The starting design is a 63-residue minibinder that lays two helices across a patch of strands and loops on the error-prone repair protein UmuD from Methyloglobulus sp. Every structure and outcome described here is computed, and none comes from a binding measurement.

Target sequence: MKAEFFQPENTNPFKLPLFESKVPCGFPSPCEPHIKKRLNAHDYLVDQEDATYFVSVCGLSLVDMGILPGDIAVVNKALAMEAKIGNVVLAVIDGEFTLKILTLGEDGFPLLQVANQDMQPIQIKEGMDFQIWGVVTGIFRRL

Starting binder sequence: SQREENEMRFRIALQQSFALFQSFQAIRRGAKGGDKEAEAELRRMKRRLKAMAKEILAIAALN

Backbone model:
Amino acid sequence: MKAEFFQPENTNPFKLPLFESKVPCGFPSPCEPHIKKRLNAHDYLVDQEDATYFVSVCGLSLVDMGILPGDIAVVNKALAMEAKIGNVVLAVIDGEFTLKILTLGEDGFPLLQVANQDMQPIQIKEGMDFQIWGVVTGIFRRL
Amino acid sequence: SQREENEMRFRIALQQSFALFQSFQAIRRGAKGGDKEAEAELRRMKRRLKAMAKEILAIAALN
Repeated sequence: MKAEFFQPENTNPFKLPLFESKVPCGFPSPCEPHIKKRLNAHDYLVDQEDATYFVSVCGLSLVDMGILPGDIAVVNKALAMEAKIGNVVLAVIDGEFTLKILTLGEDGFPLLQVANQDMQPIQIKEGMDFQIWGVVTGIFRRL
Repeated sequence: SQREENEMRFRIALQQSFALFQSFQAIRRGAKGGDKEAEAELRRMKRRLKAMAKEILAIAALN
């Protein structure tokens, strides 16, 4: 994967209104917008700014969990050594980046799972150069 | 709760298994062909990794 990495920058820390009530996507329901608190998107998505990178998603391996090509993944590099099973990780396999779900194979080697029924997971094998570069902690998309 | 305790046990076991895998990679990278002691150690680690994975996957309700 050819990746472009960006670091977050928030020079205007405005908080924007967050509606208290959820807005239905299906059948309309009675609700009145009520602003109870405010949210800054940068603060919501970025926990460790100095260790966080924005990475463009390409490919379809995670589409069934709602991660689409063109999304921006929020990757925390400081969490690489603390990655847990079930995390979406930015992995490096033989020098190439990939976004996958970290799971465990039956042989005890990592299994990089996909969320796409038409794609196959990557079983990490003895001869592969594998490392976790960072943990994906958020996703954002501009429509 | 019991679910939280099971999730803690699961996470600890996975961290230990992943740490063993990282040790395996380190030893494999340092080993030369024909180093029978390193090869024997790598075989033992692979067996332990497989045994740990079997227990971990059996404990967890994976979807």

Along the binder's first helix, L14 rests against target I85 and L104, F21 meets target F109, P110 and F130, and F24 lies against target F109 and E126. Binder R28 hydrogen-bonds to the backbone of target E126, and R29 forms a salt bridge with target D129. From the second helix, K46 pairs with target E126, while L49, K50, A53, I56 and L57 follow the target's stretch from L104 to F109. Each mutant is made from the best design so far and compared with it.

The swap K50H, in the second helix, comes out behind in the prediction. The lysine leans on target D107, and the histidine hydrogen-bonds to it instead. However, binder L49 loses target F109, and A53 and L57 both lose target E106. The new bond apparently fails to make up for looser packing along the helix, and K50 stays.

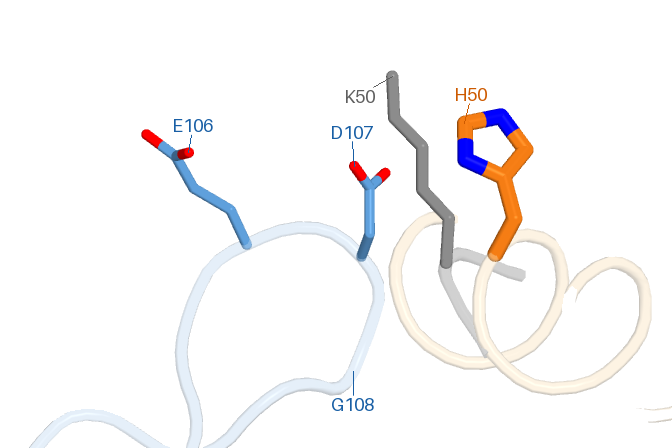
K50H beside target E106, D107 and G108, with the old side chain in gray, the new one in orange and target residues in blue. Only one of the repeated predictions is pictured each time, with dashes for its possible hydrogen bonds; the description keeps to bonds found in a majority of the models.

F21I, in the first helix, gives a better predicted binder. The smaller, branched side chain keeps target F109 and F130 and trades P110 for E126. The binder shifts, so that E7 forms a salt bridge with target K84 and F10 also reaches that lysine, while some contacts of L14, F24 and R28 lapse. The benefit may owe more to this repositioning than to the isoleucine itself. I21 is carried forward.

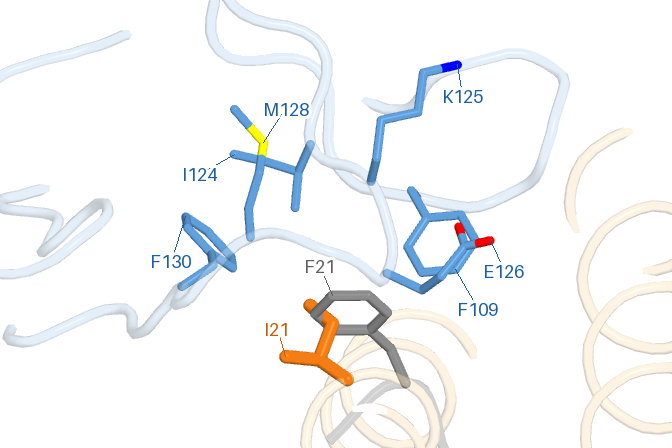
F21I among target F109, E126 and F130, with the old binder laid onto the new pose.

R28F is predicted to be severely damaging. In the best design so far, this first-helix arginine has no stable target contact, yet with phenylalanine in its place the binder can no longer be positioned reliably. The contacts do not explain the loss, and the swap is set aside.

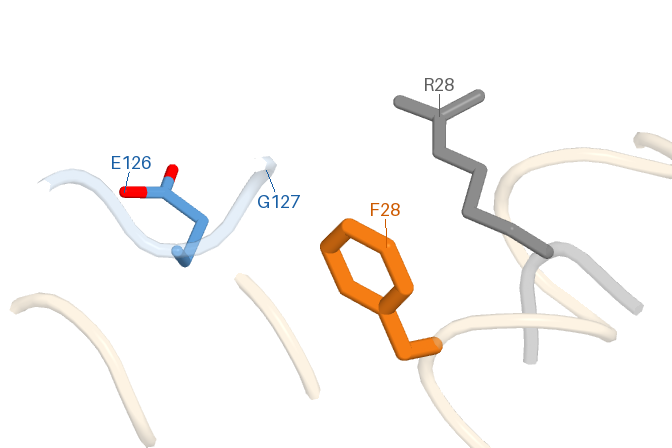
R28F near target E126 and G127, with the mutant laid onto the earlier pose.

With E7R, near the start of the first helix, the mutant falls far behind in the prediction. The glutamate forms a salt bridge with target K84, whereas arginine would bring one positive charge up to another. No dependable pose emerges, so repulsion is only an inference, though a chemically natural one. E7 is retained.

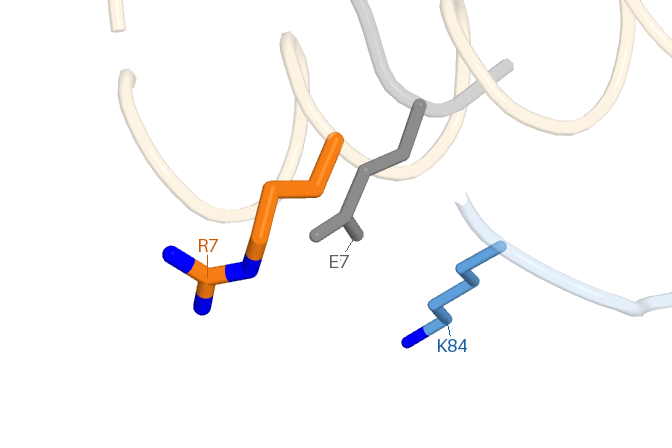
E7R beside target K84, with the mutant laid onto the earlier pose.

The combination of F10Y, I21N and K50Y scores far below the best design so far. Beforehand, F10 sits among target A83, K84, I85, L102 and L104, I21 touches target F109, E126 and F130, and K50 lies against target D107. Adding polar groups at the first two, largely nonpolar, sites could be costly. The mutant's placement is uncertain, however, and no one swap can be blamed. All three are dropped.

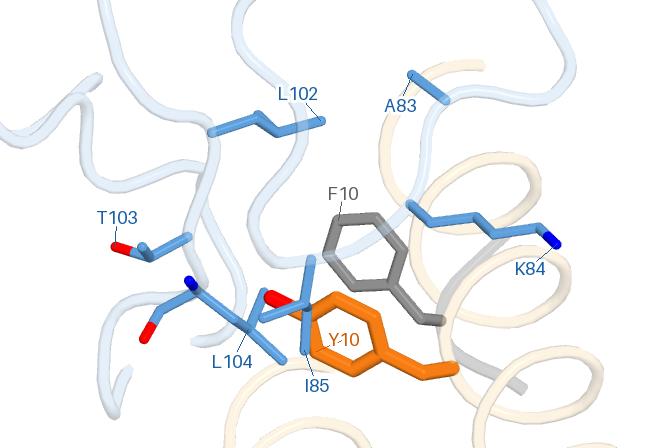
F10Y near target K84, I85, L102 and L104, with the mutant laid onto the earlier pose.

N63Q is predicted to be tolerated, with essentially no change. Neither amide makes lasting contact with the target from this loop position at the binder's C-terminus, so an extra methylene presumably has little to act on. The design keeps N63.

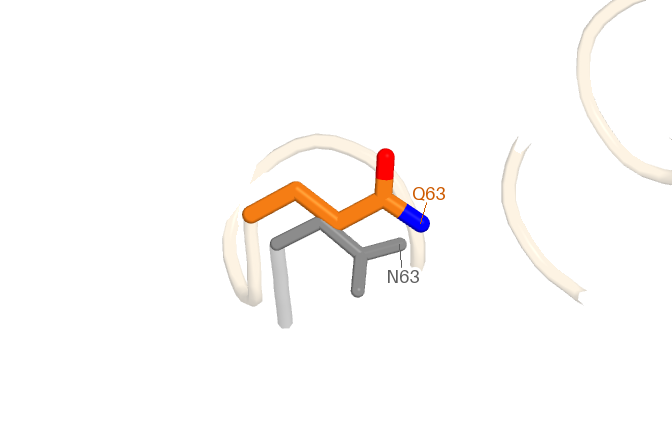
N63Q, with no target residue near enough to be drawn.

The swap E7Y makes the modelled interaction much weaker. Tyrosine gives up the salt bridge to target K84 and finds no steady partner, and binder L57 also loses target L104. Since an uncharged ring and a positive arginine both fare badly here, the negative charge of E7 seems to be what matters in this pose. The glutamate stays.

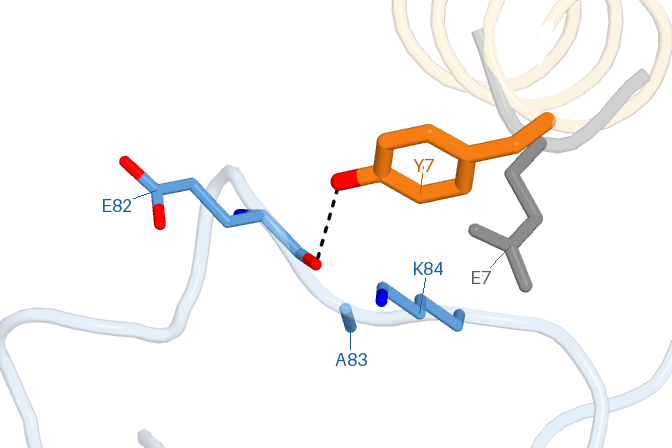
E7Y near target E82, A83 and K84.

Q25H, in the first helix, yields a far poorer predicted binder. The glutamine hydrogen-bonds to the backbone of target M128, and the histidine mutant has no convincing placement. A rigid imidazole may be unable to offer a donor where the flexible amide does. Q25 remains.

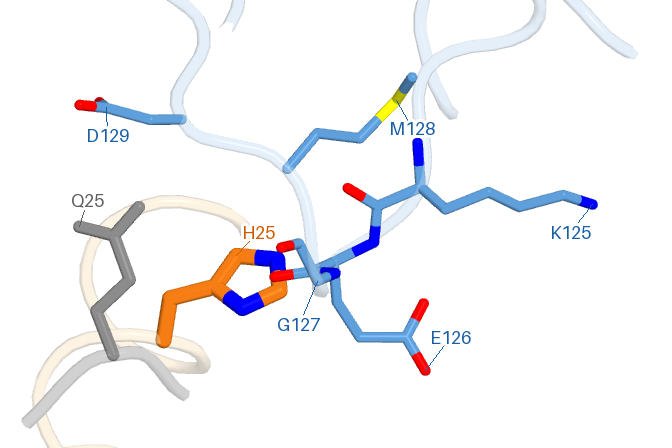
Q25H beside target K125 through D129, with the mutant laid onto the earlier pose.

With K46R, in the second helix, the modelled interaction gets stronger. Arginine preserves the salt bridge to target E126, and although the lysine's packing against that residue goes, binder L20 now touches it. The broad guanidinium group may meet the carboxylate at a more favorable angle. R46 joins I21 in the best design so far.

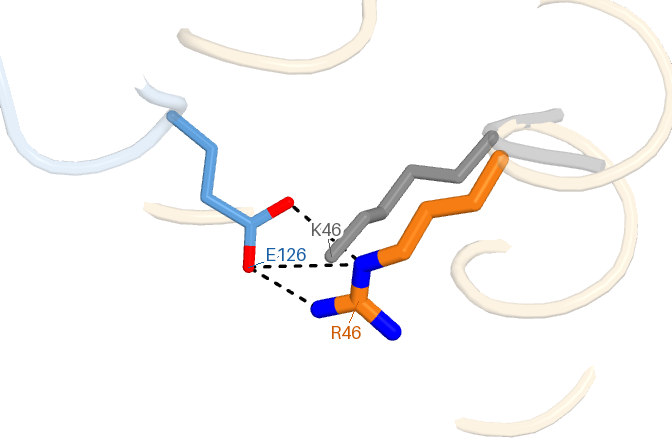
K46R beside target E126.

The mutant S17Y comes out behind in the prediction. The small first-helix serine touches target F109, while tyrosine reaches target L104, G108 and P110 and hydrogen-bonds to the G108 backbone. The binder shifts and L14 and F18 gain contacts, but E7 and F10 both let go of target K84. Making room for the ring appears to cost more than it returns, including the E7 salt bridge, so S17 is kept.

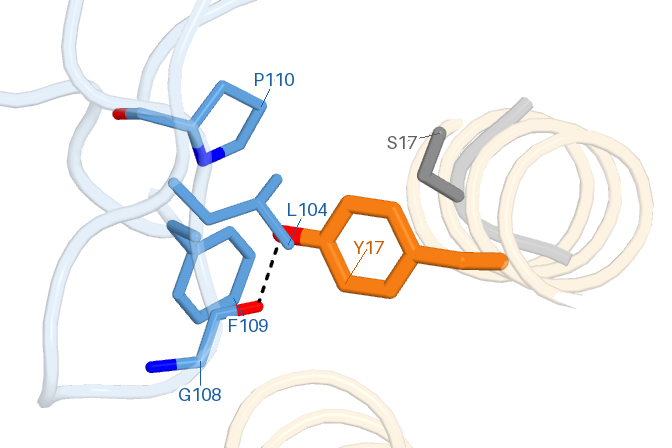
S17Y among target L104, G108, F109 and P110, with the old binder laid onto the new pose.

F10E, also in the first helix, is predicted to be advantageous. Glutamate gives up the ring's contacts with target L102 and L104, stays against K84 and I85, and adds a hydrogen bond to the I85 backbone. As the pose adjusts, binder L14 leaves target I132 for K84, I85 and L104, and S17 parts from target F109. A carboxylate plausibly suits a site with a backbone NH and a nearby lysine, especially when L14 covers the nonpolar surface. E10 is adopted.

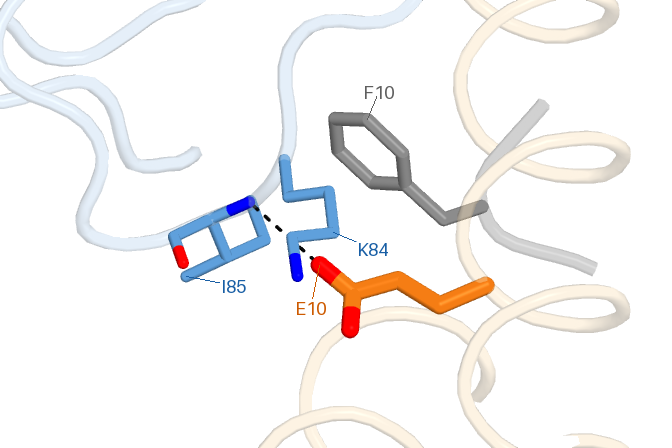
F10E beside target K84 and I85, with the old binder laid onto the new pose.

K50L scores far below this design. The lysine now only grazes target E106, D107 and G108, and leucine settles against D107, a small change in contacts for so large a drop. Every replacement tried here removes a full positive charge near two acidic target residues, so a longer-range attraction may be at work. K50 is left in place.

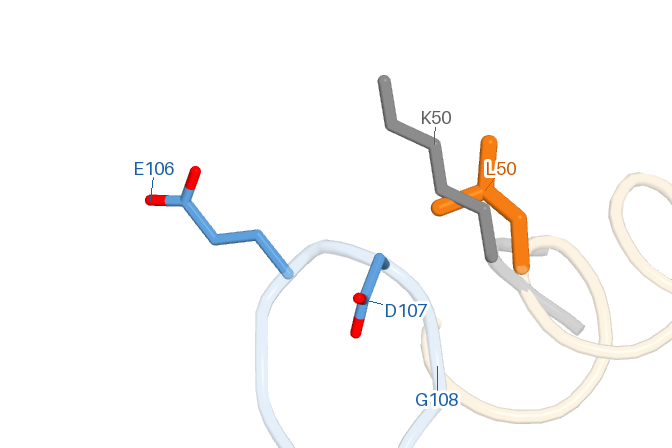
K50L near target E106, D107 and G108.

Made together, I21F, F24Y and R28F come out ahead in the prediction. The restored F21 keeps the isoleucine's contacts with target F109 and P110 and extends to I124 and F130. Y24 stays against target F109 and E126 and adds a hydrogen bond to the latter. F28 lies along target E126 and G127, giving up a salt bridge to E126 that R28 has by now acquired. Elsewhere, binder F18 reaches target P110, and Q22 and Q25 gain hydrogen bonds to the backbones of target F130 and K125, respectively.

All three swaps are carried forward, and the credit cannot be divided among them. F21 loses to isoleucine in the starting design, and R28F alone is severely damaging in an earlier prediction, so the worth of a side chain evidently depends on its neighbors and on the pose.

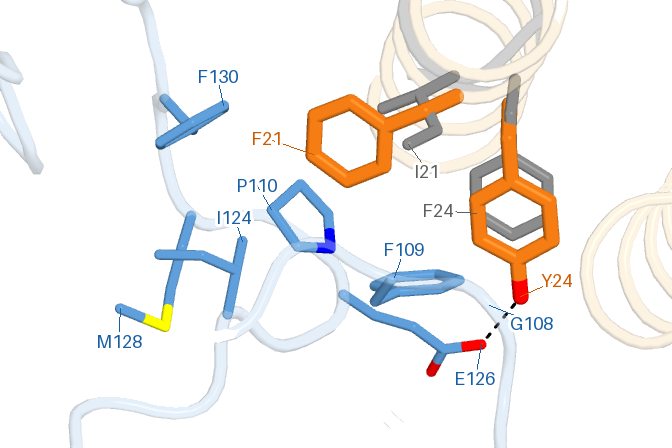
I21F and F24Y among target F109, P110, I124, E126 and F130.

F28Y leaves the prediction about level. Either ring lies against target E126 and G127, and the hydroxyl finds no new partner, which suggests that the flat aromatic face supplies the contact. F28 stays.

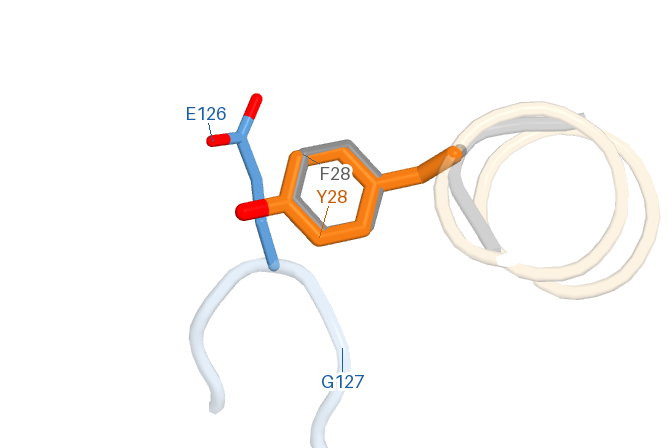
F28Y beside target E126 and G127.

The mutant carrying F18M, Q25D and R46K is a poorer predicted binder. Methionine holds target L102 and P110 but loses F130 and I132. Aspartate, shorter than glutamine and lacking its donor group, forfeits the hydrogen bonds to the backbone of target K125, G127 and M128. K46 keeps the salt bridge to target E126 and touches D107 and F109. Binder R29 and K50 gain contacts, while Q22 loses its bond to target F130. Thinner packing and lost backbone bonds are likely costs, but their shares are unknown, and none of the swaps is kept.

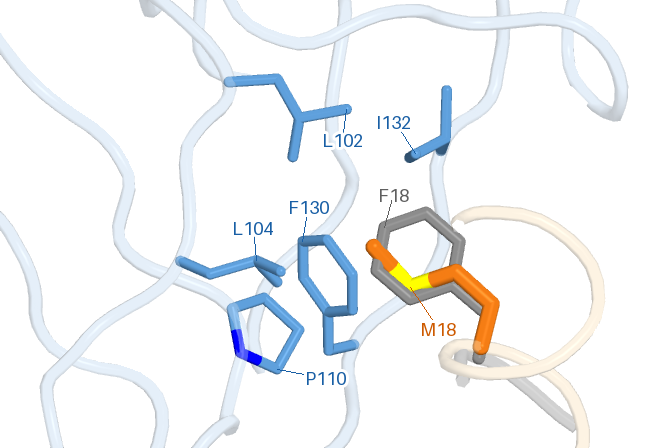
F18M among target L102, L104, P110, F130 and I132.

When R11Q, L14T and F18W are combined in the first helix, the modelled interaction gets weaker. Position 11 moves from target E82 to K84. Threonine merely brushes target A83 and I85, where leucine fits against K84, I85 and L104. Tryptophan hydrogen-bonds to the backbone of target A83 and touches L102, L104 and P110, but leaves F130 and I132. Despite gains at binder Q22, Q25 and K50, the E7 salt bridge and the E10 backbone bond both disappear. The set seems to loosen the hold on the target's K84 loop and is discarded.

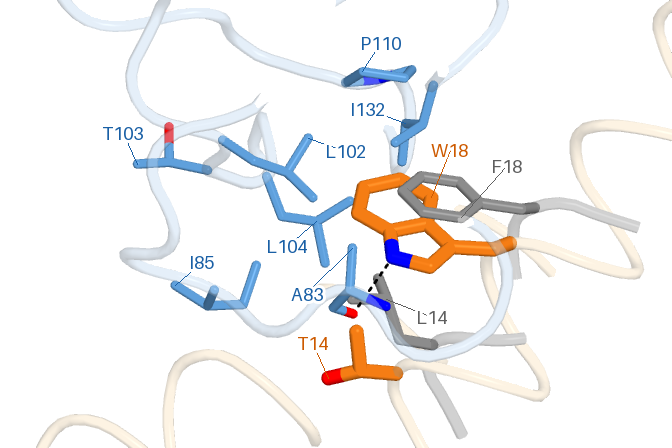
F18W and L14T near target A83, I85, L102, L104 and P110.

A53Y, in the second helix, is predicted to be strongly damaging. Alanine fits against target L104, and tyrosine spreads onto G105 and E106 as well. The binder shifts, gaining contacts through Q15, Q25 and F18, but E7 and E10 lose target K84 and E10 loses its bond to the I85 backbone. As with S17Y, a large ring at a small residue's site appears to lever the first helix away from its polar partners. A53 is retained.

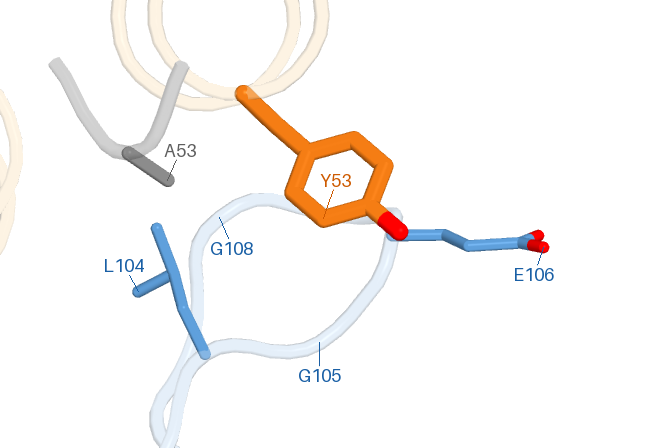
A53Y beside target L104, G105, E106 and G108.

The best design overall is the one produced by I21F, F24Y and R28F. It is a far better predicted binder than the start, and its interface is modelled with confidence. Because position 21 returns to phenylalanine, its net changes are F10E, F24Y, R28F and K46R.

Final binder sequence: SQREENEMRERIALQQSFALFQSYQAIFRGAKGGDKEAEAELRRMRRRLKAMAKEILAIAALN

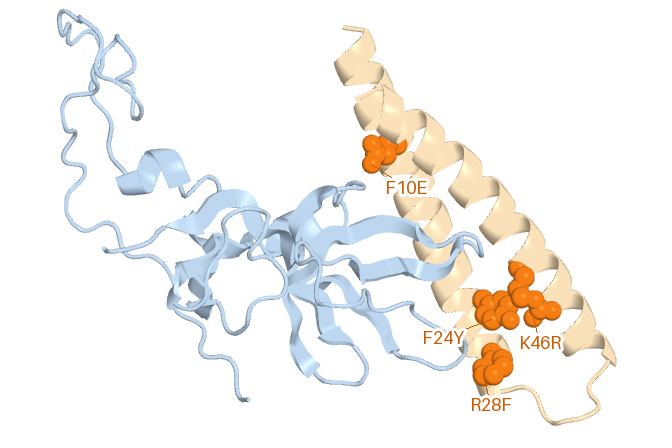
The final complex, with the target in pale blue, the binder in pale orange and the side chains that differ from the start as orange spheres.

Against this face of UmuD, the predictions favor a nonpolar center held between polar ends. In the center, aromatic binder residues F18 and F21 cover target L102, F109, P110, I124, F130 and I132. Aliphatic L14, L49, I56 and L57, with the small A53 and A60, continue the packing over target I85, L104 and F109.

At one end, the favored design offers acidic side chains at positions 7 and 10 to target K84 and the I85 backbone. At the other, it surrounds target E126 with R46, Y24 and a phenylalanine or tyrosine at position 28, although that ring is supported only alongside F21 and Y24. Binder Q22, Q25 and R29 hydrogen-bond to the neighboring target backbone, R29 pairs with target D129, and lysine is preferred at position 50, near target E106 and D107.

The predictions argue against removing the charge at binder positions 7 or 50, replacing the amide at 25, or putting a bulky ring at 17 or 53. Extra local contacts tend not to pay when they come at the expense of the hold on target K84 and I85.